The target is a DUS-like FMN-binding domain-containing protein from unclassified Candidatus Micrarchaeota.

Target sequence: MKFQLMLAPMEGIADNLFRMLCHKYGADLTFTGIARVSNLARQKQGELEKILILNTTPTQIQLAGAKISEYEKFLAGFKPTKGFRGFNLNIRFSEEPLSLMRETLHNVQGMKAHSEIQFSLDSENLKDCCP

Starting minibinder sequence: DSIEVTWKFEGDIIYVRLVVEAGKNTYIVEITAKDGYAYVRVGDKKKRHPLKGKTEKEIIDELFPILHEHQKIMLKENNVEDPQMYLNVLS

The predicted pose of the binder on its target:
């Protein structure tokens, strides 16, 4: 039981160390793996681990999700740390990226109040130092 | 290849930056919406558009076609291959 809880933070530590190395070798900005906002809103442990920023390495949190209420629920408990550089909403899998951007900007006030909001689409790859 | 649209809100001022990465080149459109105008910068070129919107939501909605228009011009002037791939995000 307690050993399993310690393993979850250790995986988040490994991600943070890898991003720090990427930054050291020239990445001006790093990214978490994609976290599903539905899982973050439900406080799923594995998803919460994906978005841990434990050092000052400049890091954006990558999110995927279309339901505005889940974004607001997640953001109600979100506390930025020193390395946090905003959210990156991956729109690669959206059939209507303009509508998603507009609805997010209209209705997710917590996201606008705390950070830059970046919407991104890569033709082949997600923004991640370790895909 | 990628397209990124970044929004930032500071008081009543809205900042938007579009970044298109195509091959080895990066193309940037920047908009600052304040005091009833959208100020657009593309490289050394500057242009402004009056805004009709009174609320934040109305202003945001107005900025999308302005951003799309300047993206289209920028991609055409730079002969970007397959520009529709990037234009679809804002259309």
């Amino acid at each position: 039981m307690k050993f399993q809880l310690m393993l979850a933070p250790m995986e988040g530590i490994a991600d943070n160390l890898f991003r720090m190395l990427c930054h050291k070798y020239g990445a001006d900005l790093t990214f978490t793996g994609i976290a599903r906002v539905s899982n973050l809103a439900r406080q799923k442990q594995g998803e919460l681990e994906k978005i841990l920023i434990l050092n000052t390495t400049p890091t954006q949190i990558q999110l995927a999700g279309a339901k505005i209420s889940e974004y607001e629920k997640f953001l109600a408990g979100f506390k930025p740390t020193k390395g946090f550089r905003g959210f990156n909403l991956n729109i690669r899998f959206s059939e209507e990226p303009l509508s998603l951007m507009r609805e997010t900007l209209h209705n997710v006030q917590g996201m606008k109040a705390h950070s830059e909001i970046q919407f991104s689409l890569d033709s082949e790859n997600l923004k991640d130092c370790c895909p | 290849d990628s397209i990124e649209v970044t929004w930032k809100f500071e008081g009543d001022i809205i900042y938007v930056r579009l970044v298109v990465e195509a091959g080895k080149n990066t193309y940037i459109v920047e908009i600052t919406a304040k005091d009833g105008y959208a100020y657009v910068r593309v490289g050394d070129k500057k242009k402004r558009h009056p805004l009709k919107g009174k609320t934040e939501k109305e202003i945001i909605d107005e900025l999308f076609p302005i951003l799309h228009e300047h993206q289209k011009i920028m991609l055409k002037e730079n002969n970007v291959e397959d520009p529709q791939m990037y234009l679809n995000v804002l259309s």

Every structure and binding effect described here is computed, and none has been measured.

## Step 1: Phe9Glu + Phe64Trp

The starting binder is the first parent, the design to beat. Its Phe9, on the first strand, touches target Leu105 and Lys112, while Phe64, on the first helix, rests against target Leu98, Met101, Arg102 and Leu105. The variant ranks far worse and cannot be placed confidently on the target. A charge beside a leucine could be costly, as could a larger ring on this mostly nonpolar patch, but the two effects cannot be separated.

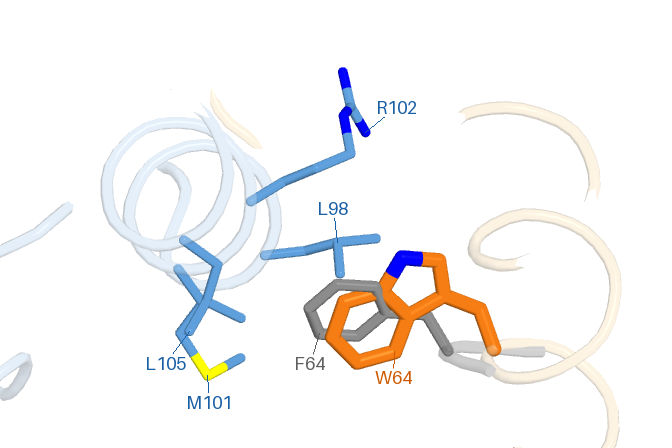
Phe64Trp overlaid on the parent's pose, with the old side chain gray, the new one orange, and target Leu98, Met101, Arg102 and Leu105 blue. Each close-up shows one of several predicted models, with close polar atoms joined by dashes; the text counts only contacts that most of the models share.

## Step 2: Glu56Lys

Glu56, on the binder's first helix, forms a salt bridge with target Lys112. Reversing its charge is predicted to be very damaging, and no reliable pose emerges. Repulsion between the two lysines is a plausible cause.

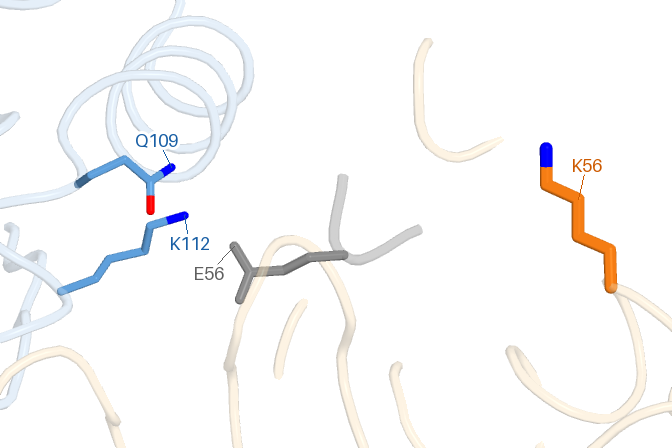
Glu56Lys overlaid on the parent's pose, near target Gln109 and Lys112.

## Step 3: Glu56Thr

The same glutamate, partner of target Lys112, now gives way to a small, neutral side chain. This design ranks far better and becomes the parent. Thr56 packs against target Gln109, and binder Phe9 trades its contact with target Lys112 for one with Gln109.

The salt bridge is evidently dispensable. Exposed charge pairs often contribute little because water already stabilizes both partners, and a shorter side chain may let this region fit together more closely.

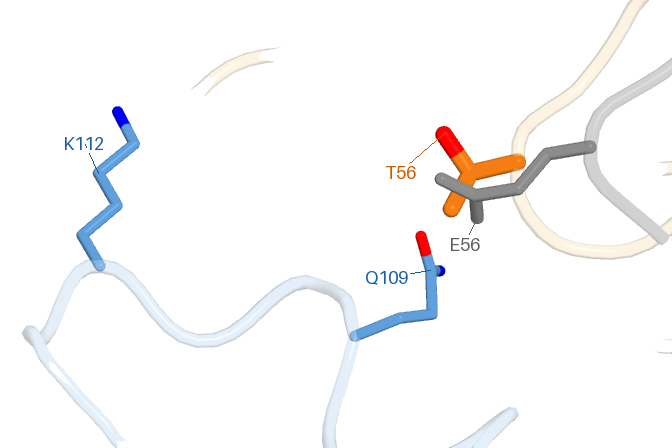
Glu56Thr with target Gln109 and Lys112.

## Step 4: Ile3Leu + Phe64Glu

Ile3, on the binder's first strand, meets target Leu121 through both packing and backbone hydrogen bonding. Phe64 covers the target's helical patch around Met101. The pair is computed to be strongly unfavorable, leaving the binder's position uncertain. Glu64 is the likelier culprit, since a carboxylate facing nonpolar groups sheds water with little compensation, though Leu3 is not tested alone.

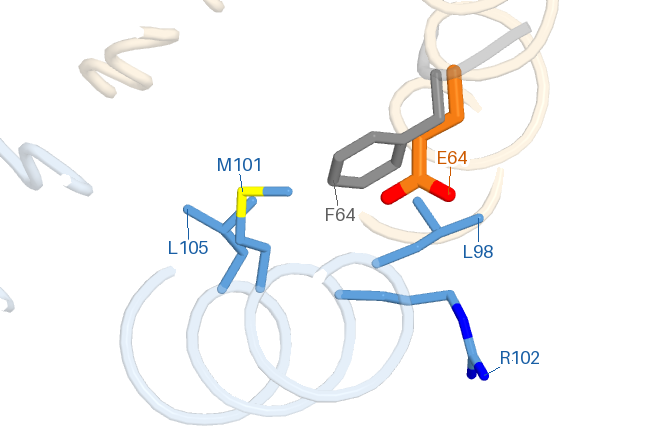
Phe64Glu overlaid on the parent's pose, facing target Leu98, Met101, Arg102 and Leu105.

## Step 5: Lys8Arg

Lys8, on the binder's first strand, only grazes target Ser115 and Glu116. Arginine ranks about the same, so the parent stays. Arg8 does lie against target Glu116, but the charge is unchanged, and a little extra contact between flexible polar side chains probably adds little.

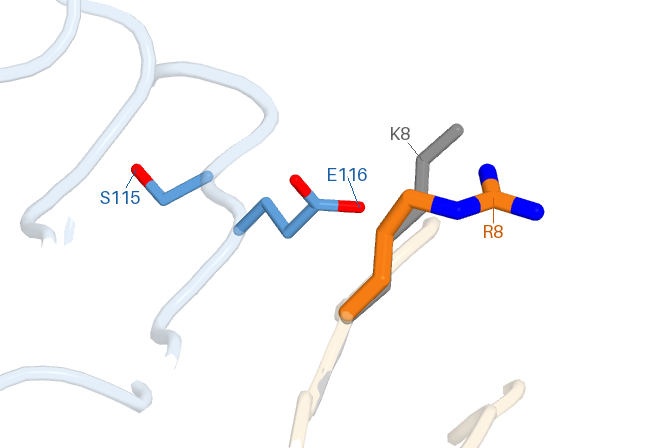
Lys8Arg beside target Ser115 and Glu116.

## Step 6: Asp1Glu + Val5Leu

At the binder's tip, Asp1 hardly reaches target Asp122, while Val5 on the first strand pairs its backbone with target Phe119. The replacements are predicted to be tolerated, without advantage, and are not kept. Leu5 retains the backbone pairing and packs against target Met101 and Phe119, and binder Asp61 gains a salt bridge to target Arg102. Added contacts need not mean a better design.

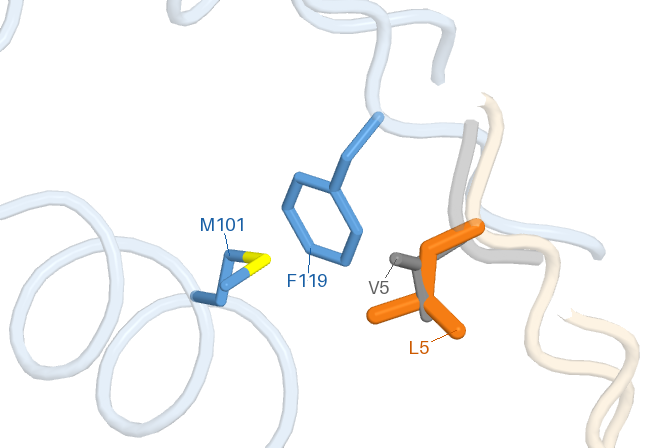
Val5Leu with target Met101 and Phe119.

## Step 7: Ile3Val

Binder Ile3, which engages target Leu121 through backbone and side chain, is shortened by one carbon. The ranking is essentially unchanged, and the parent keeps isoleucine. Val3 loses the packing but preserves the hydrogen bonding, which suggests that this side-chain contact contributes little.

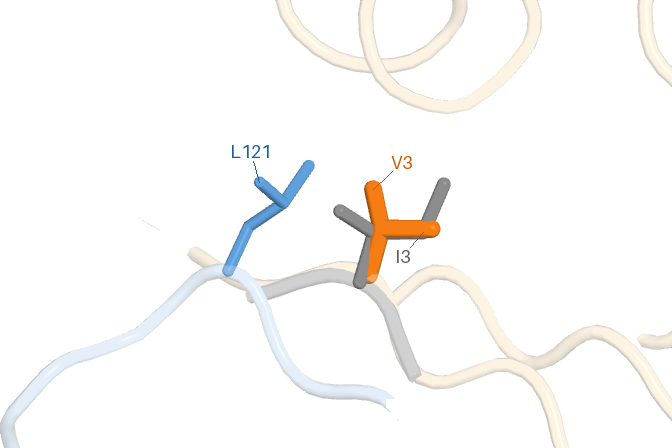
Ile3Val beside target Leu121.

## Step 8: Glu4Gln + Trp7Phe

Both positions lie on the binder's first strand. Glu4 hydrogen-bonds to target Gln118 and Asn125, while Trp7 touches target Leu105 and Phe119 and pairs its backbone with Ile117. The combination is predicted to be advantageous, and both replacements join Thr56 in the new parent.

Gln4 keeps the bond to target Gln118, and Phe7 keeps the contacts with target Leu105 and Ile117. Binder Asp61 gains its salt bridge to target Arg102, while binder Ile60 and Val89 lose contact with target His106 and Met101, respectively. The smaller ring may fit more easily, or removing a negative charge may suit a target segment bearing Glu116 and Asp122. Neither replacement can be credited alone.

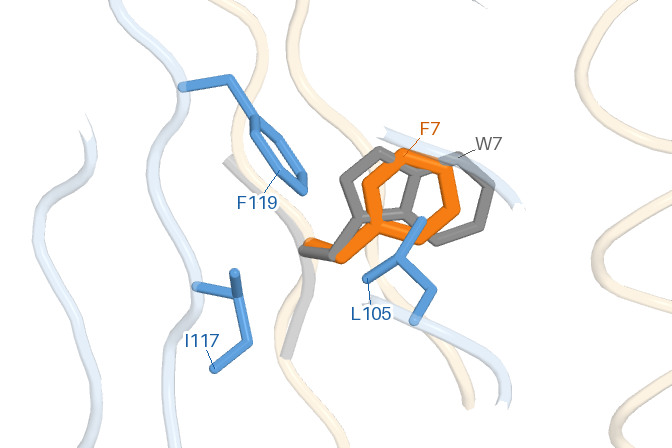
Trp7Phe with target Leu105, Ile117 and Phe119.

## Step 9: Leu90His

Leu90, on the binder's second helix, brushes target Leu98 and Met101. With histidine there, the design ranks worse. His90 stays in faint contact with target Leu98, and its neighbor Val89 loses its packing against target Leu121. A more polar residue may unsettle the way this helix end meets the nonpolar surface.

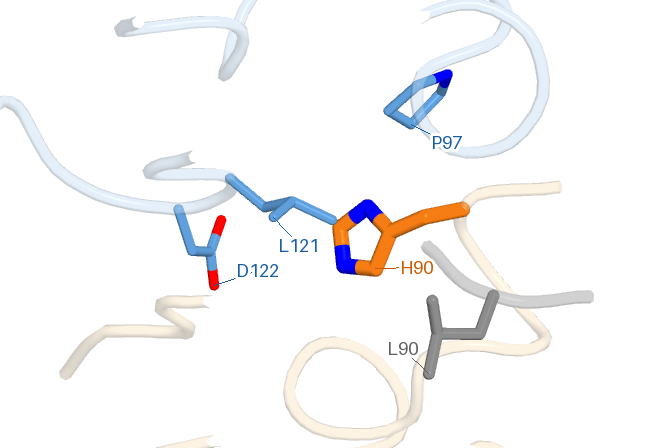
Leu90His with the parent overlaid on the new pose, showing target Pro97, Leu121 and Asp122.

## Step 10: Phe7His + Ser91Val

Binder Phe7 leans on target Leu105 and pairs with the backbone of Ile117, whereas the binder's last residue, Ser91, scarcely meets target Leu98. Together the replacements are computed to be highly unfavorable, and no trustworthy complex results. A polar ring in the hydrophobic contact at position 7 is the more natural explanation, although Val91 may contribute.

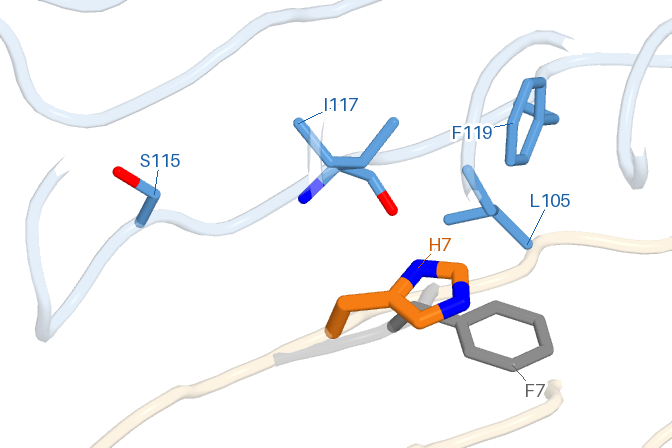
Phe7His overlaid on the parent's pose, with target Leu105, Ser115, Ile117 and Phe119.

## Step 11: Asp61Gly

From the binder's first helix, Asp61 packs against target Arg102, forms a salt bridge with it and hydrogen-bonds to target His106. Removing the side chain is predicted to be severely damaging. Gly61 makes only marginal contact with that arginine, and the pose shifts: binder Val5 leaves target Met101, and binder Lys57 and Ile60 leave target Gln109.

Unlike the original Glu56, this acid seems to hold the binder in register. Glycine's flexibility may also weaken the helix.

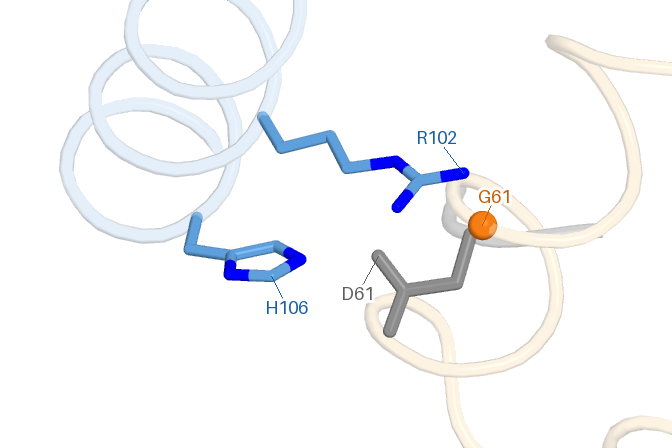
Asp61Gly facing target Arg102 and His106.

## Step 12: Ile3Met + Val5Ile

Binder Ile3 and Val5 pack against target Leu121 and Met101, respectively, and both take part in backbone pairing. This variant ranks worse. The new residues keep all those interactions, and others appear, including binder Phe7 against target Phe119. The contacts do not explain the decline.

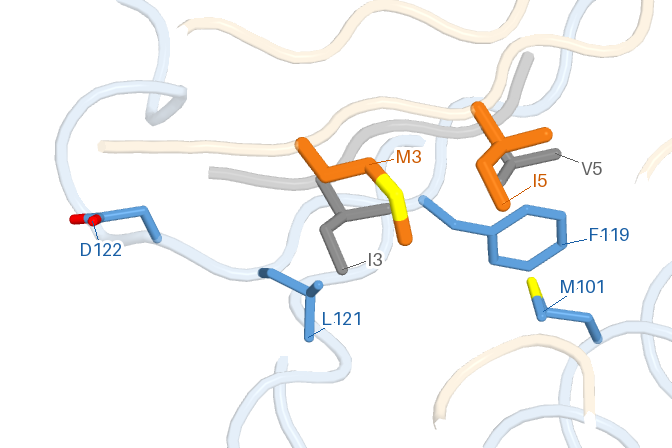
Ile3Met + Val5Ile with target Met101, Phe119, Leu121 and Asp122.

## Step 13: Glu10Ile + Phe64Glu

Glu10, on the binder's first strand, lies just within reach of target His114, while Phe64 sits on the target patch between Leu98 and Leu105. The result ranks far worse, with no dependable pose. Glu64 has now accompanied a large loss alongside two different replacements, strengthening the inference that this patch is ill suited to an acid despite target Arg102.

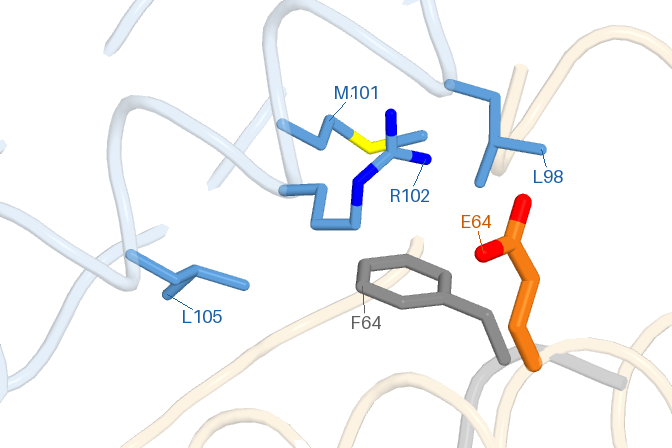
Phe64Glu overlaid on the parent's pose, with target Leu98, Met101, Arg102 and Leu105.

## Step 14: Lys57Glu

Lys57, on the binder's first helix, lies along target His106 and Gln109. Charge reversal here is computed to be neutral and is not carried forward. Glu57 keeps both contacts and adds a hydrogen bond to target Gln109. The sign of the charge appears to matter much less here than at neighboring position 56.

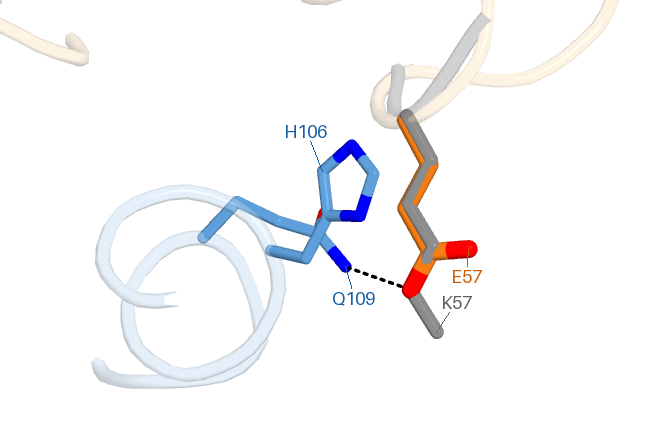
Lys57Glu beside target His106 and Gln109.

## Step 15: Val5Ser + Lys57Leu

In the parent, Val5 touches target Met101 and pairs with Phe119, and Lys57 touches target His106 and Gln109. These replacements are predicted to be very damaging. Leu57 preserves both of its contacts, while Ser5 keeps the backbone pairing but loses the methionine. That points toward a need for a nonpolar side chain at position 5, without ruling out a cost from Leu57.

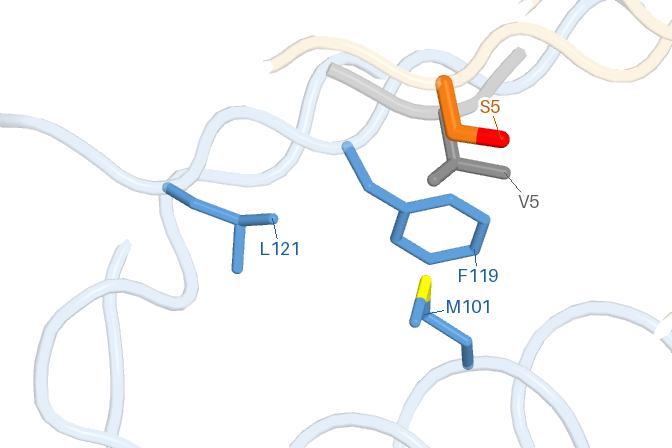
Val5Ser with target Met101, Phe119 and Leu121.

## Step 16: Ile60Met

Ile60, on the binder's first helix, fits against target Leu105 and Gln109. Methionine is computed to be unfavorable. It keeps both contacts and also reaches target His106, but binder Phe9 and Lys57 lose their packing with target Gln109. The longer side chain may gain its reach at its neighbors' expense.

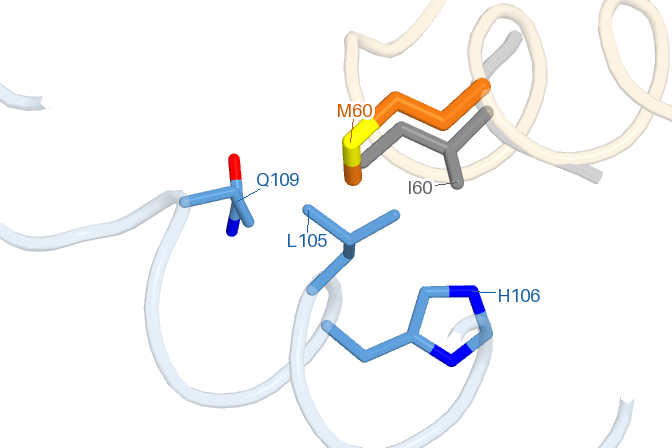
Ile60Met with target Leu105, His106 and Gln109.

## Step 17: Phe64Tyr + Leu90Phe

Binder Phe64 contacts target Leu98, Met101, Arg102 and Leu105, and binder Leu90 skims the first two. Enlarging both gives a design that ranks far worse. Target Met101 loses contact with binder positions 64 and 5 and instead meets Phe90 and Val89. The tyrosine hydroxyl may suit the patch poorly, or the new ring at position 90 may disrupt packing around the methionine.

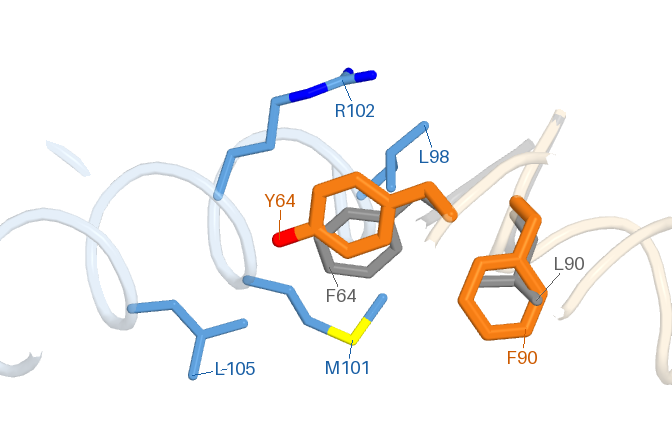
Phe64Tyr + Leu90Phe with target Leu98, Met101, Arg102 and Leu105.

## Step 18: Lys8Asn + Leu90Lys

Both binder residues make only light contact, Lys8 with target Ser115 and Glu116, and Leu90 with target Leu98 and Met101. The pair is computed to be strongly unfavorable. Asn8 packs against target Glu116, and Lys90 just reaches target Glu95. Binder Phe9 and Ile60 lose target Gln109, and binder Val89 loses target Leu121.

That last loss echoes Leu90His and suggests a preference for a nonpolar residue at position 90. Asparagine, a poor strand former, could also contribute.

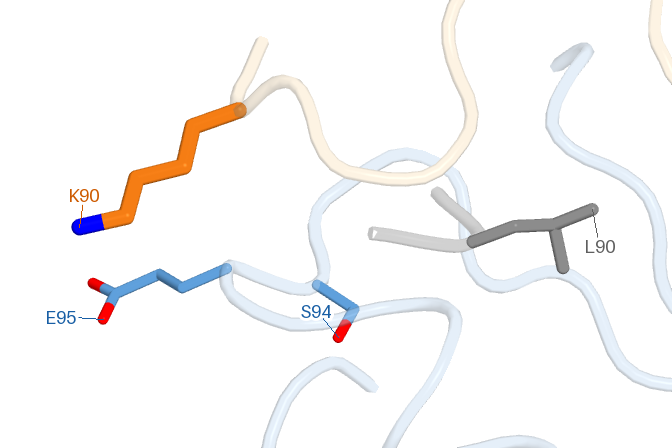
Leu90Lys with the parent overlaid on the new pose, near target Ser94 and Glu95.

## The final design

The best design is the parent from step 8, carrying Glu4Gln + Trp7Phe + Glu56Thr. It ranks far better than the start, and its interface is predicted with confidence.

Final sequence: DSIQVTFKFEGDIIYVRLVVEAGKNTYIVEITAKDGYAYVRVGDKKKRHPLKGKTTKEIIDELFPILHEHQKIMLKENNVEDPQMYLNVLS

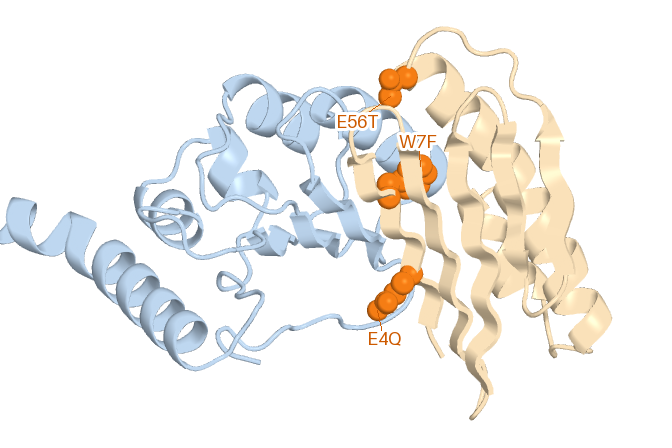
The final complex, with the target pale blue, the binder pale orange, and Glu4Gln, Trp7Phe and Glu56Thr as orange spheres.

## What this target wants

The predictions favor a binder that pairs one strand with the target's backbone while covering the adjacent target helix. Binder positions 3, 5, 7 and 9 supply the pairing, along target His114 to Leu121, and carry nonpolar side chains. Isoleucine or valine serves at 3, valine or leucine at 5, and phenylalanine at 9. Phenylalanine at 7 is favored together with glutamine at 4.

On the binder's first helix, the preferred arrangement has Phe64 on the patch formed by target Leu98, Met101 and Leu105, with Ile60 alongside. Asp61 engages target Arg102 and His106, and a small, neutral threonine at 56 meets target Gln109. There is some freedom at binder positions 57 and 8, which tolerate glutamate and arginine, respectively, while leucine remains the preferred choice at 90.

Single replacements argue against lysine at 56, glycine at 61, methionine at 60 and histidine at 90. Paired replacements argue, less directly, against polar or charged residues at 5, 7, 9 and 64, and against larger rings at 64. Overall, the predictions favor preserving the nonpolar fit and the Asp61 interactions over simply adding contacts.